# Side-chain requirements of a minibinder for an FMN reductase-like protein

The target is an NADPH-dependent FMN reductase-like domain-containing protein from Cytophagales.

Target sequence: MNIAIISASIREGRETHKVSEELCRRLRKQENINPSLIDLKEYALPLFEALYSEENASEATSKLRRYLHEADAMIFVSPEYNGSYTAALKNMTDGFSKAHFSGKPIGVVSVSSGSLGGMRAAQLMQQLVLALRGYPIPQMLLVPDVDQKFSDEGELLDQAFGKNIALFLEQFLWFTEAITAKKQQEKELIS

Starting binder: GFFDDLFAQLDSEPAQFAFFLFKKIFDQNNFDEDDPRVQEDFVDEVYEYADQYFPGFDSRDFRR

Structure prediction before any mutation:
């Protein structure tokens, strides 16, 4: 199964990307799971004015389009800025047609230096997933106290929090496997 | 406990709606409900949401 992890912080000194890397590292250990870490800082997507054209697309935009198209499921990872997810995440989801997201399981991960891990951002990302016609995962991952969660090298320091990550990934993969199996079953019935 | 006492003192529909929304998220995520910082931040989340999304609501009229 192909899983696109959207790392939606683009600022210098971002801690959110460490969360995205941890999710990717854990998913790479799973049999038959092929995660792709999509760092929006590296893609330099133009500010949305219209859907990104396939004609004369930059190499970066074409690569991102392939990852989104090929993904069986996605994870949105965003810090909470002004009670919401990032402008970068919104920009990416506005730039590609809903067909890239529709009918896919999409888990949400919010990140904050505060004690609750960005509850408003998490709630708004679930609404975004619904607007894209994705399948939101009821189990979200809220990452509190992020400035103290990871070493400078990106290692998880809060070992107890590893259980929260494991629960999120367990529920996300269970749902993704169910949807993927159903789509395969329908494909076989048609053929 | 803390959540029952908080809900009992909420006397507006916007704050009550925000409470239920965030209580569900809270319960899924292994937060320490006895930590005073967590409790204070939860109250802030409830009122920040109500302030942001309900026209005419101002949490300063209801807090303290």
């Amino acid at each position: 199964m192909n899983i696109a992890i959207i790392s939606a912080s683009i600022r210098e000194g971002r801690e959110t990307h460490k969360v995205s890397e941890e999710l990717c590292r854990r998913l790479r250990k799973q049999e038959n799971i092929n995660p792709s870490l999509i760092d929006l800082k590296e893609y330099a997507l133009p500010l949305f004015e219209a859907l990104y054209s396939e004609e004369n697309a930059s190499e970066a935009t074409s690569k991102l389009r392939r990852y989104l198209h090929e993904a069986d499921a996605m994870i949105f990872v965003s810090p909470e800025y002004n009670g919401s997810y990032t402008a970068a995440l919104k920009n990416m989801t506005d730039g590609f047609s809903k067909a890239h997201f529709s009918g896919k399981p999409i888990g949400v991960v919010s990140v904050s230096s505060g004690s609750l891990g960005g509850m408003r951002a998490a709630q708004l990302m679930q609404q975004l997933v619904l607007a894209l016609r994705g399948y939101p995962i009821p189990q979200m991952l809220l990452v509190p106290d992020v400035d103290q969660k990871f070493s400078d090298e990106g290692e998880l320091l809060d070992q107890a929090f590893g259980k929260n990550i494991a629960l999120f990934l367990e529920q996300f993969l269970w749902f993704t496997e169910a949807i993927t199996a159903k789509k395969q079953q329908e494909k076989e019935l048609i053929s | 406990g803390f959540f029952d006492d908080l809900f009992a003192q909420l006397d507006s529909e916007p704050a009550q709606f925000a409470f239920f929304l965030f209580k569900k998220i809270f319960d899924q995520n292994n937060f320490d409900e006895d930590d005073p910082r967590v409790q204070e931040d939860f109250v802030d989340e409830v009122y920040e949401y109500a302030d942001q999304y309900f026209p005419g609501f101002d949490s300063r009229d209801f807090r303290r």

All structures and binding effects described here are predicted by computation rather than measured in a laboratory.

## Binder helix 2 and its neighbours

The first variant applies F22→I/R37→K/E48→D to the starting binder, which serves as the template, meaning the best design so far. Binder F22 lies against target M119 and R120, while R37 and E48 form salt bridges with target D145 and R120, respectively. Predicted binding is weakened relative to the template. The variant has no reliable pose; both charges are conserved, so side-chain reach or shape may be responsible.

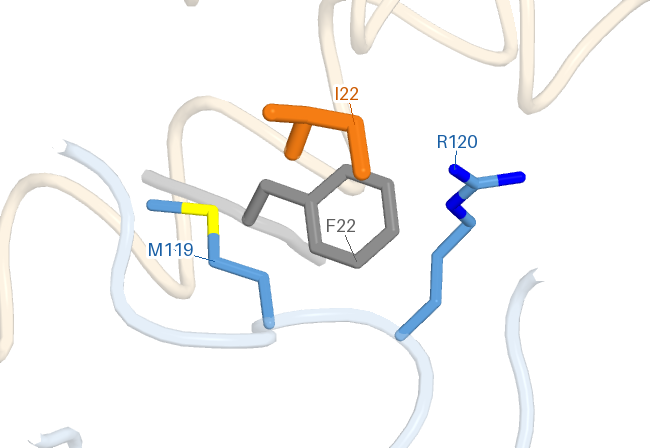
F22→I beside target M119 and R120, with the old side chain gray, the new one orange and target residues blue. Each close-up shows one of several predicted models, with close polar atoms joined by dashes; a bond that most other predictions lack is treated as absent in the text.

Binder N29, in helix 2, hydrogen-bonds to the backbone of target L142 and, through its own backbone, to target N164. When N29→I is introduced, predicted binding is greatly weakened. Its placement on the target becomes uncertain, plausibly because isoleucine has no amide to pair with the target strand.

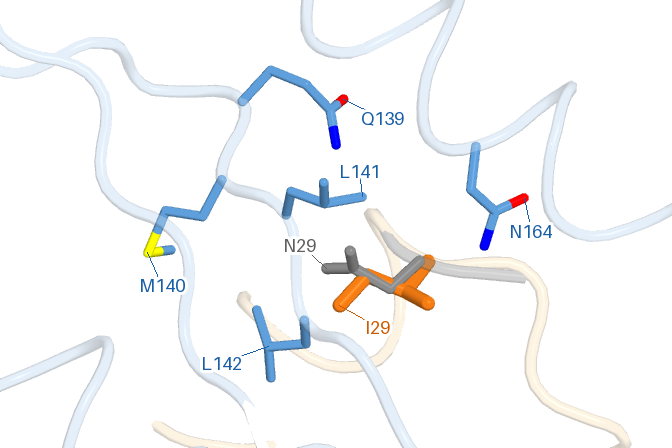
N29→I, laid onto the earlier design's pose, near target Q139, M140, L141, L142 and N164.

N29→Q lengthens that same L142-binding side chain by one methylene. For this variant, modelled binding improves greatly, and it becomes the template. Q29 hydrogen-bonds to the backbones of both target M140 and L142, and binder Q28 gains a bond to the M140 backbone. The longer amide probably reaches the strand more effectively.

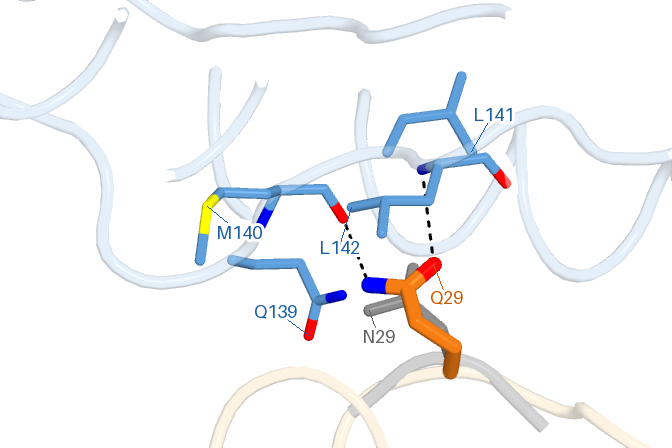
N29→Q with target Q139, M140, L141 and L142.

I25→A/R37→F/F42→M alters binder residues that touch target M119, M140 and L142 (I25), S115 and D145 (R37), and L116 and M119 (F42). The prediction is for much weaker binding than the template's. No dependable complex emerges, and lost hydrophobic bulk and the missing salt bridge could each contribute.

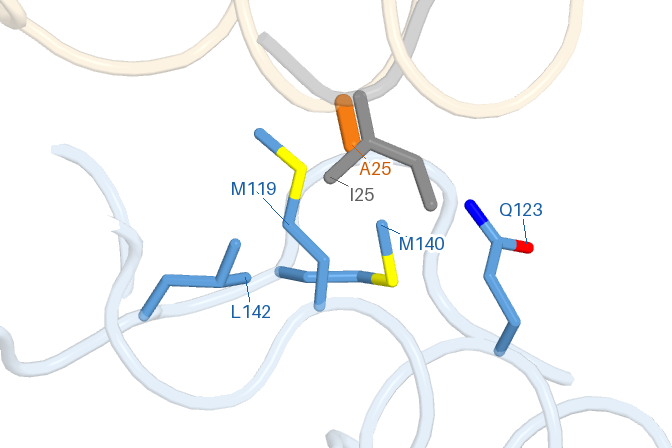
I25→A with target M119, Q123, M140 and L142.

In L21→F/Q28→E/F42→L, binder L21 originally meets target Q123, Q28 bonds to the backbones of target P138 and M140, and F42 covers target L116 and M119. With these mutations, computed binding is greatly weakened. The pose is unresolved. Glutamate cannot donate hydrogen bonds as glutamine does, which is one possible cause among the three changes.

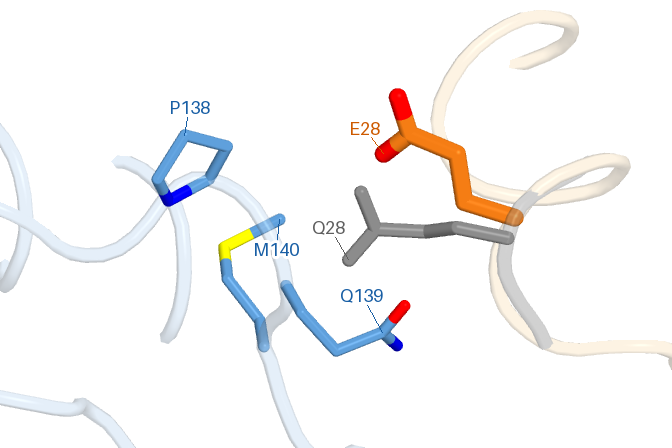
Q28→E with target P138, Q139 and M140.

I25→V/Q29→I/F31→Y changes the binder's strand-binding amide and two residues that pack on target M119 and L142, one of them F31 in the loop after helix 2. For this variant, binding is expected to deteriorate sharply. No trustworthy pose is found. Isoleucine at position 29 is already unfavorable alone, so the other mutations cannot be judged.

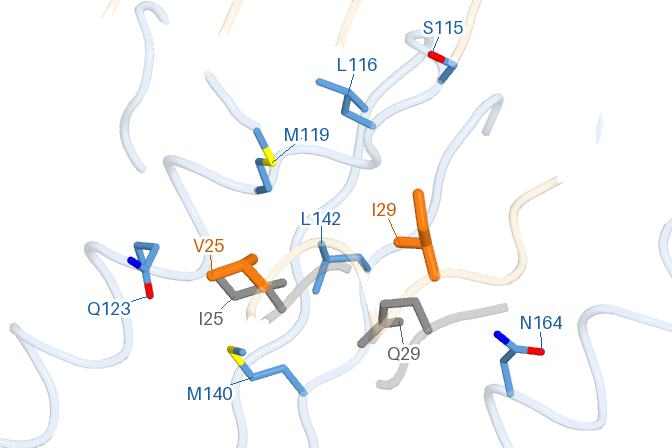
Q29→I and I25→V with target S115, L116, M119, Q123, M140, L142 and N164.

I25→M/F31→V/R37→Y replaces the binder's isoleucine beside target M140, its ring against target L116 and P144, and its partner for target D145. Predicted binding falls far below that of the template. The binder cannot be placed reliably, perhaps because hydrophobic packing and a charge pair are disturbed together.

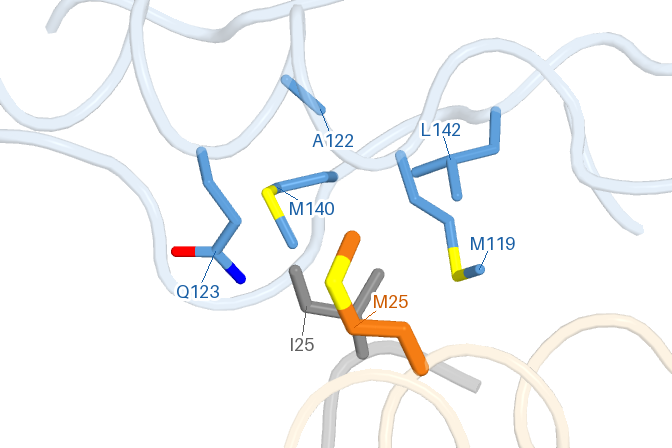
I25→M with target M119, A122, Q123, M140 and L142.

## The surface around target L116, M119 and R120

Binder D44, in helix 3, makes no persistent contact with the target. When D44→E is introduced, predicted binding is essentially unchanged, and the template is retained. E44 also lacks a steady partner, which probably explains the indifference.

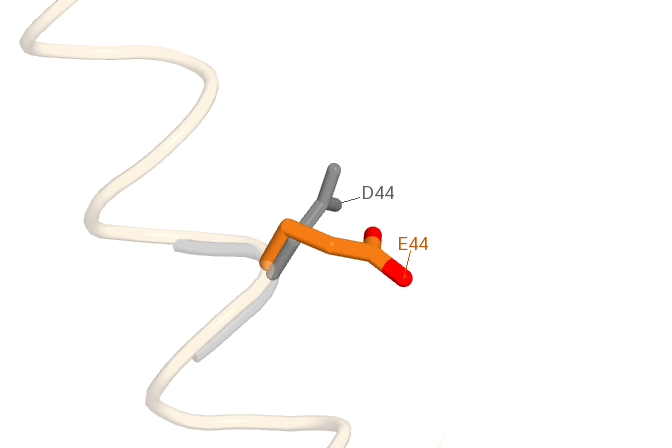
D44→E, with no target residue near enough to be drawn.

F22→Y/Q28→D/N30→Q concerns the binder's ring on target M119 and R120, its amide bonded to the target P138 and M140 backbones, and a loop residue that grazes target N164. For this variant, modelled binding deteriorates greatly. Y22 keeps the ring's contacts and Q30 packs against N164, but D28 loses both bonds, retaining only one from its own backbone to target Q139. The missing donor is the likeliest cause, although it is not isolated.

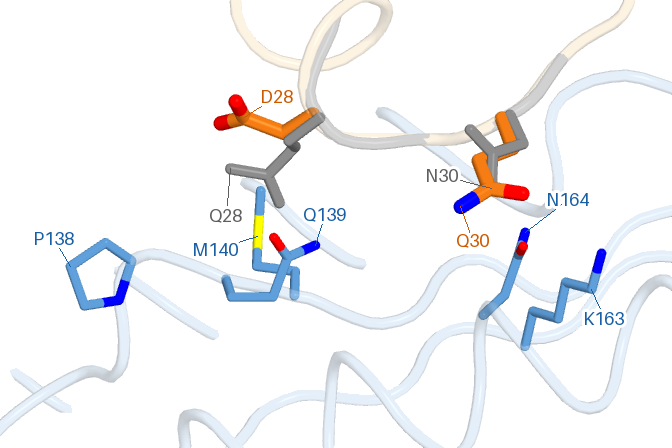
Q28→D and N30→Q with target P138, Q139, M140, K163 and N164.

F42→V shortens the helix 3 side chain that rests on target L116 and M119. Binding is predicted to be much weaker than with the template. No convincing pose remains. Valine may be too small to cover this patch or support the binder's core, and it is also less suited to a helix.

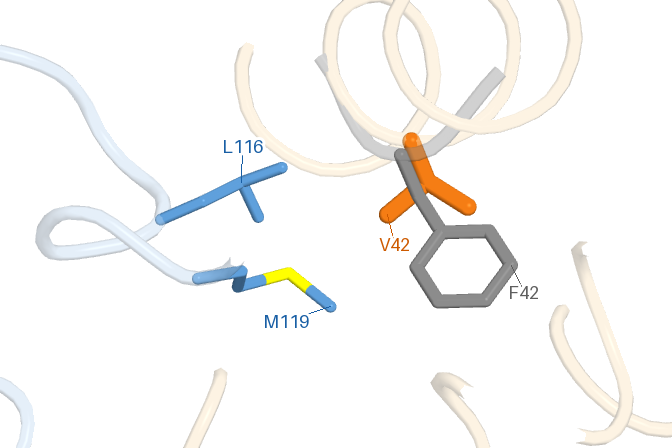
F42→V with target L116 and M119.

F22→A/N30→G/Y49→M removes the binder's ring from target M119 and R120 and its slight contact with target N164, and replaces Y49, which has no steady target contact. When these mutations are introduced, predicted binding is greatly improved, and the variant becomes the template. M49 packs against target M119, R120 and Q123, while A22 only brushes M119 and G30 has no lasting contact. Binder I25 gains target Q123 and Q29 gains target L141 and N164, although L21 leaves Q123 and F31 leaves L142. Flexible methionine may occupy space vacated by the ring, but no mutation can be credited individually.

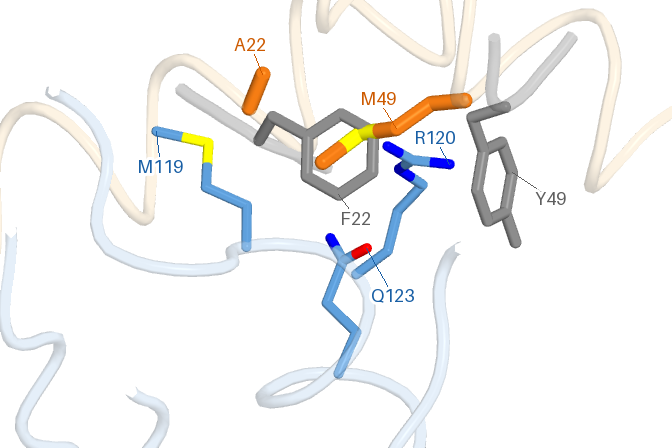
Y49→M and F22→A with target M119, R120 and Q123.

## Binder helix 3 and the adjoining residues

E48→L/Q52→E/Y53→K changes three binder residues that meet target R120; Q52 also hydrogen-bonds to the target G83 backbone, and Y53 to target Q123. For this variant, binding is expected to deteriorate. E52 takes over the salt bridge to R120 from position 48 but loses G83, and K53 only skims target Q123 and Q127. A relocated charge pair apparently does not replace the lost hydrogen bonds and aromatic packing.

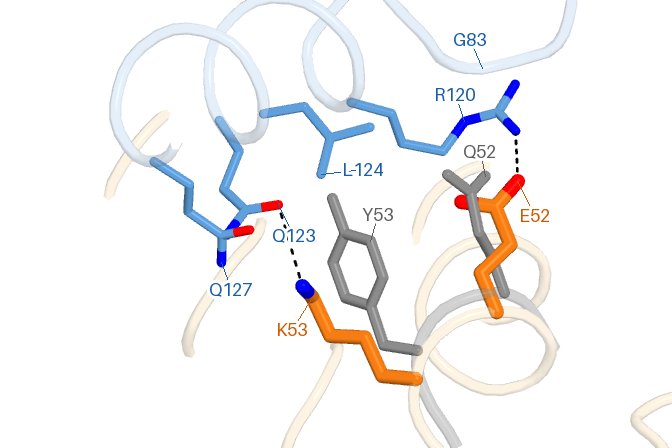
Q52→E and Y53→K with target G83, R120, Q123, L124 and Q127.

F31→Y/D41→E/E45→Q alters the binder's ring on target L116, M119 and P144, its hydrogen bond to target S115, and a salt bridge to target R120 that lies close to the like-charged target E80. Computed binding is greatly weakened relative to the template. The binding geometry is uncertain, so any relief of repulsion from E80 cannot be separated from the costs.

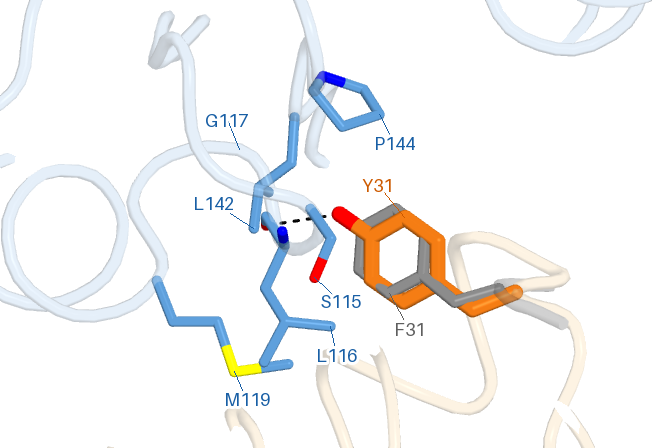
F31→Y with target S115, L116, G117, M119, L142 and P144.

Binder V38 only lightly touches target S115 and L116. When V38→I is introduced, predicted binding stays about the same, and the mutation is not kept. I38 remains just as peripheral, suggesting that an extra methyl group has little to engage.

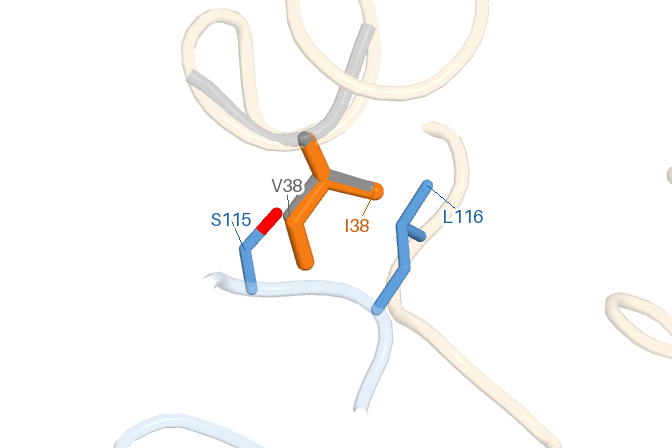
V38→I with target S115 and L116.

F17→Q/F20→N/F26→A removes three helix 2 rings, of which only F26 steadily contacts the target, at L116 and M119. For this variant, modelled binding persists essentially unchanged, and the template stands. A26 scarcely reaches M119 and binder F31 loses target P144, but binder F42 gains contact with M119, which may compensate.

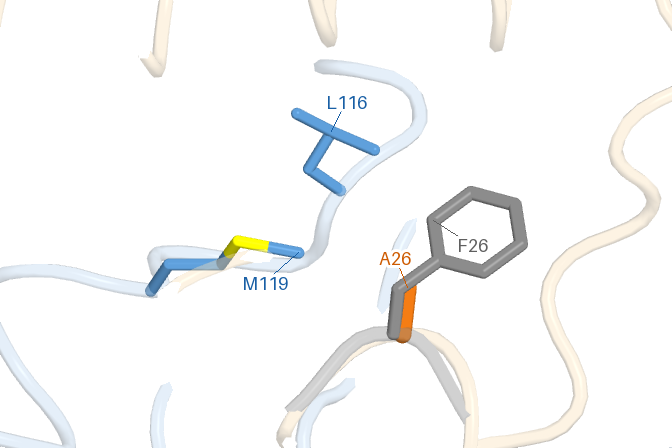
F26→A with target L116 and M119.

I25→L/F31→Y/D41→G involves binder I25 on target M119, Q123, M140 and L142, F31 on target L116, M119 and P144, and D41 bonded to target S115. The predicted result is far weaker binding than the template's. Y31 gains a bond to the L116 backbone but leaves P144, L25 loses L142, and G41 loses the S115 bond. Binder Q28 also releases the M140 backbone. These scattered losses presumably outweigh the bonds gained.

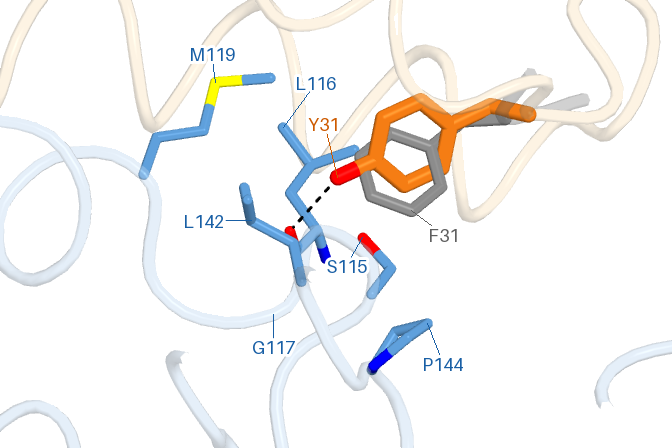
F31→Y with target S115, L116, G117, M119, L142 and P144.

F26→A/V38→I/E48→L combines changes to the binder's ring on target L116 and M119, its marginal contact with target S115 and L116, and a salt bridge to target R120. With these mutations in the template, predicted binding is essentially unchanged, and none is carried forward. I38 now packs on L116, binder F42 again picks up M119, and L48 lies against R120 without a charge pair. That salt bridge seems dispensable here, which points toward positions 52 and 53 as the source of the earlier E48→L/Q52→E/Y53→K loss.

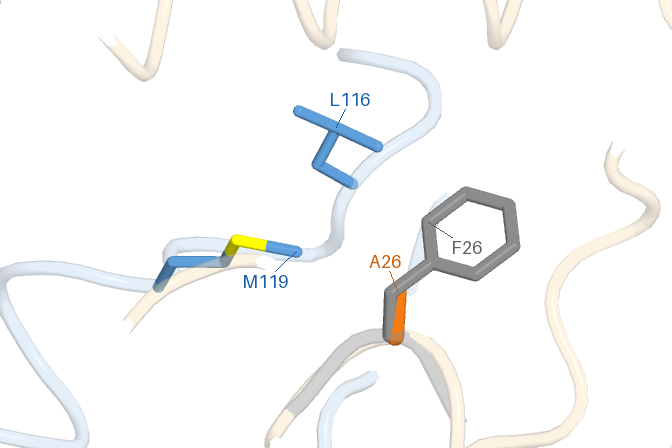
F26→A with target L116 and M119.

R37→S/E45→D/Y53→R changes the binder's partner for target D145, its glutamate against target L116, M119 and R120, and its ring on target R120 and Q123. For this variant, binding is expected to deteriorate greatly. S37 loses its salt bridge, D45 keeps the one to R120 but sheds its packing, and R53 makes only glancing contact with target Q123 and Q127. Binder F31 and M49 also leave M119, suggesting a general loosening of the interface.

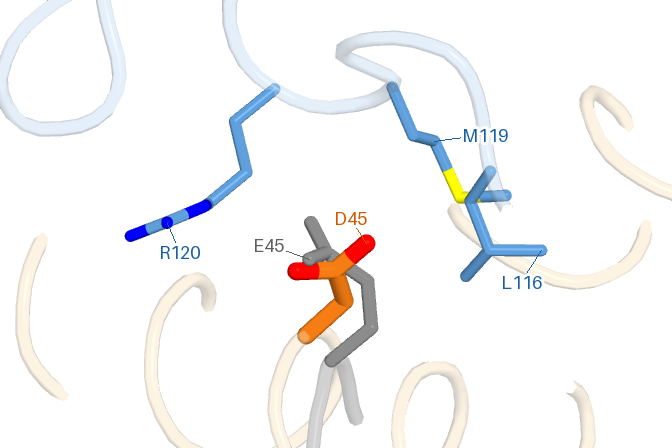
E45→D with target L116, M119 and R120.

## What the target asks of a binder

The best design overall carries F22→A/N29→Q/N30→G/Y49→M. It has a confidently modelled interface and is predicted to bind far better than the starting binder.

Final binder: GFFDDLFAQLDSEPAQFAFFLAKKIFDQQGFDEDDPRVQEDFVDEVYEMADQYFPGFDSRDFRR

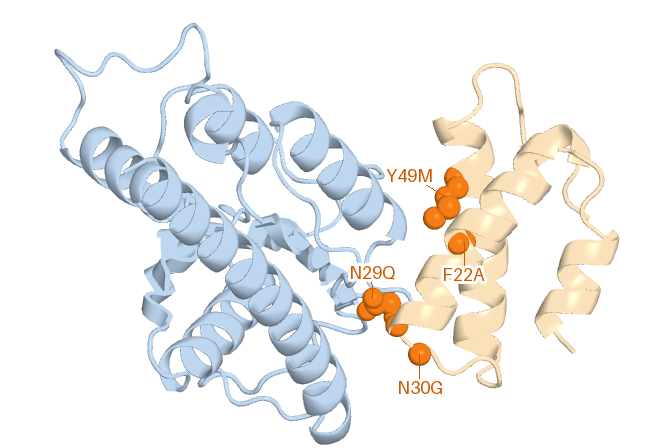
The final complex, with the target pale blue, the binder pale orange and side chains that differ from the start shown as orange spheres.

The predictions favor neutral amides along the target backbone from P138 to L142. The evidence is clearest at binder position 29, where glutamine surpasses asparagine and isoleucine is strongly disfavored. Glutamine also appears preferable to an acid at 28, although those substitutions occur only in combinations.

Around target L116 and M119, the predictions favor hydrophobic coverage by binder I25, F31 and M49, the last accompanied by A22 and G30. Phenylalanine is preferred to valine at 42. Every variant altering I25 or F31 fares much worse, though none changes either alone.

At the polar margins, the models favor retaining binder R37 for target D145, D41 for S115, E45 for R120, Q52 for G83 and R120, and Y53 for Q123, again on evidence from combined mutations. Binder positions 17, 20, 26, 38, 44 and 48 tolerate certain substitutions without a predicted gain. The changes to avoid are chiefly those that remove hydrogen bonds to the target strand or disturb several packing and polar contacts at once.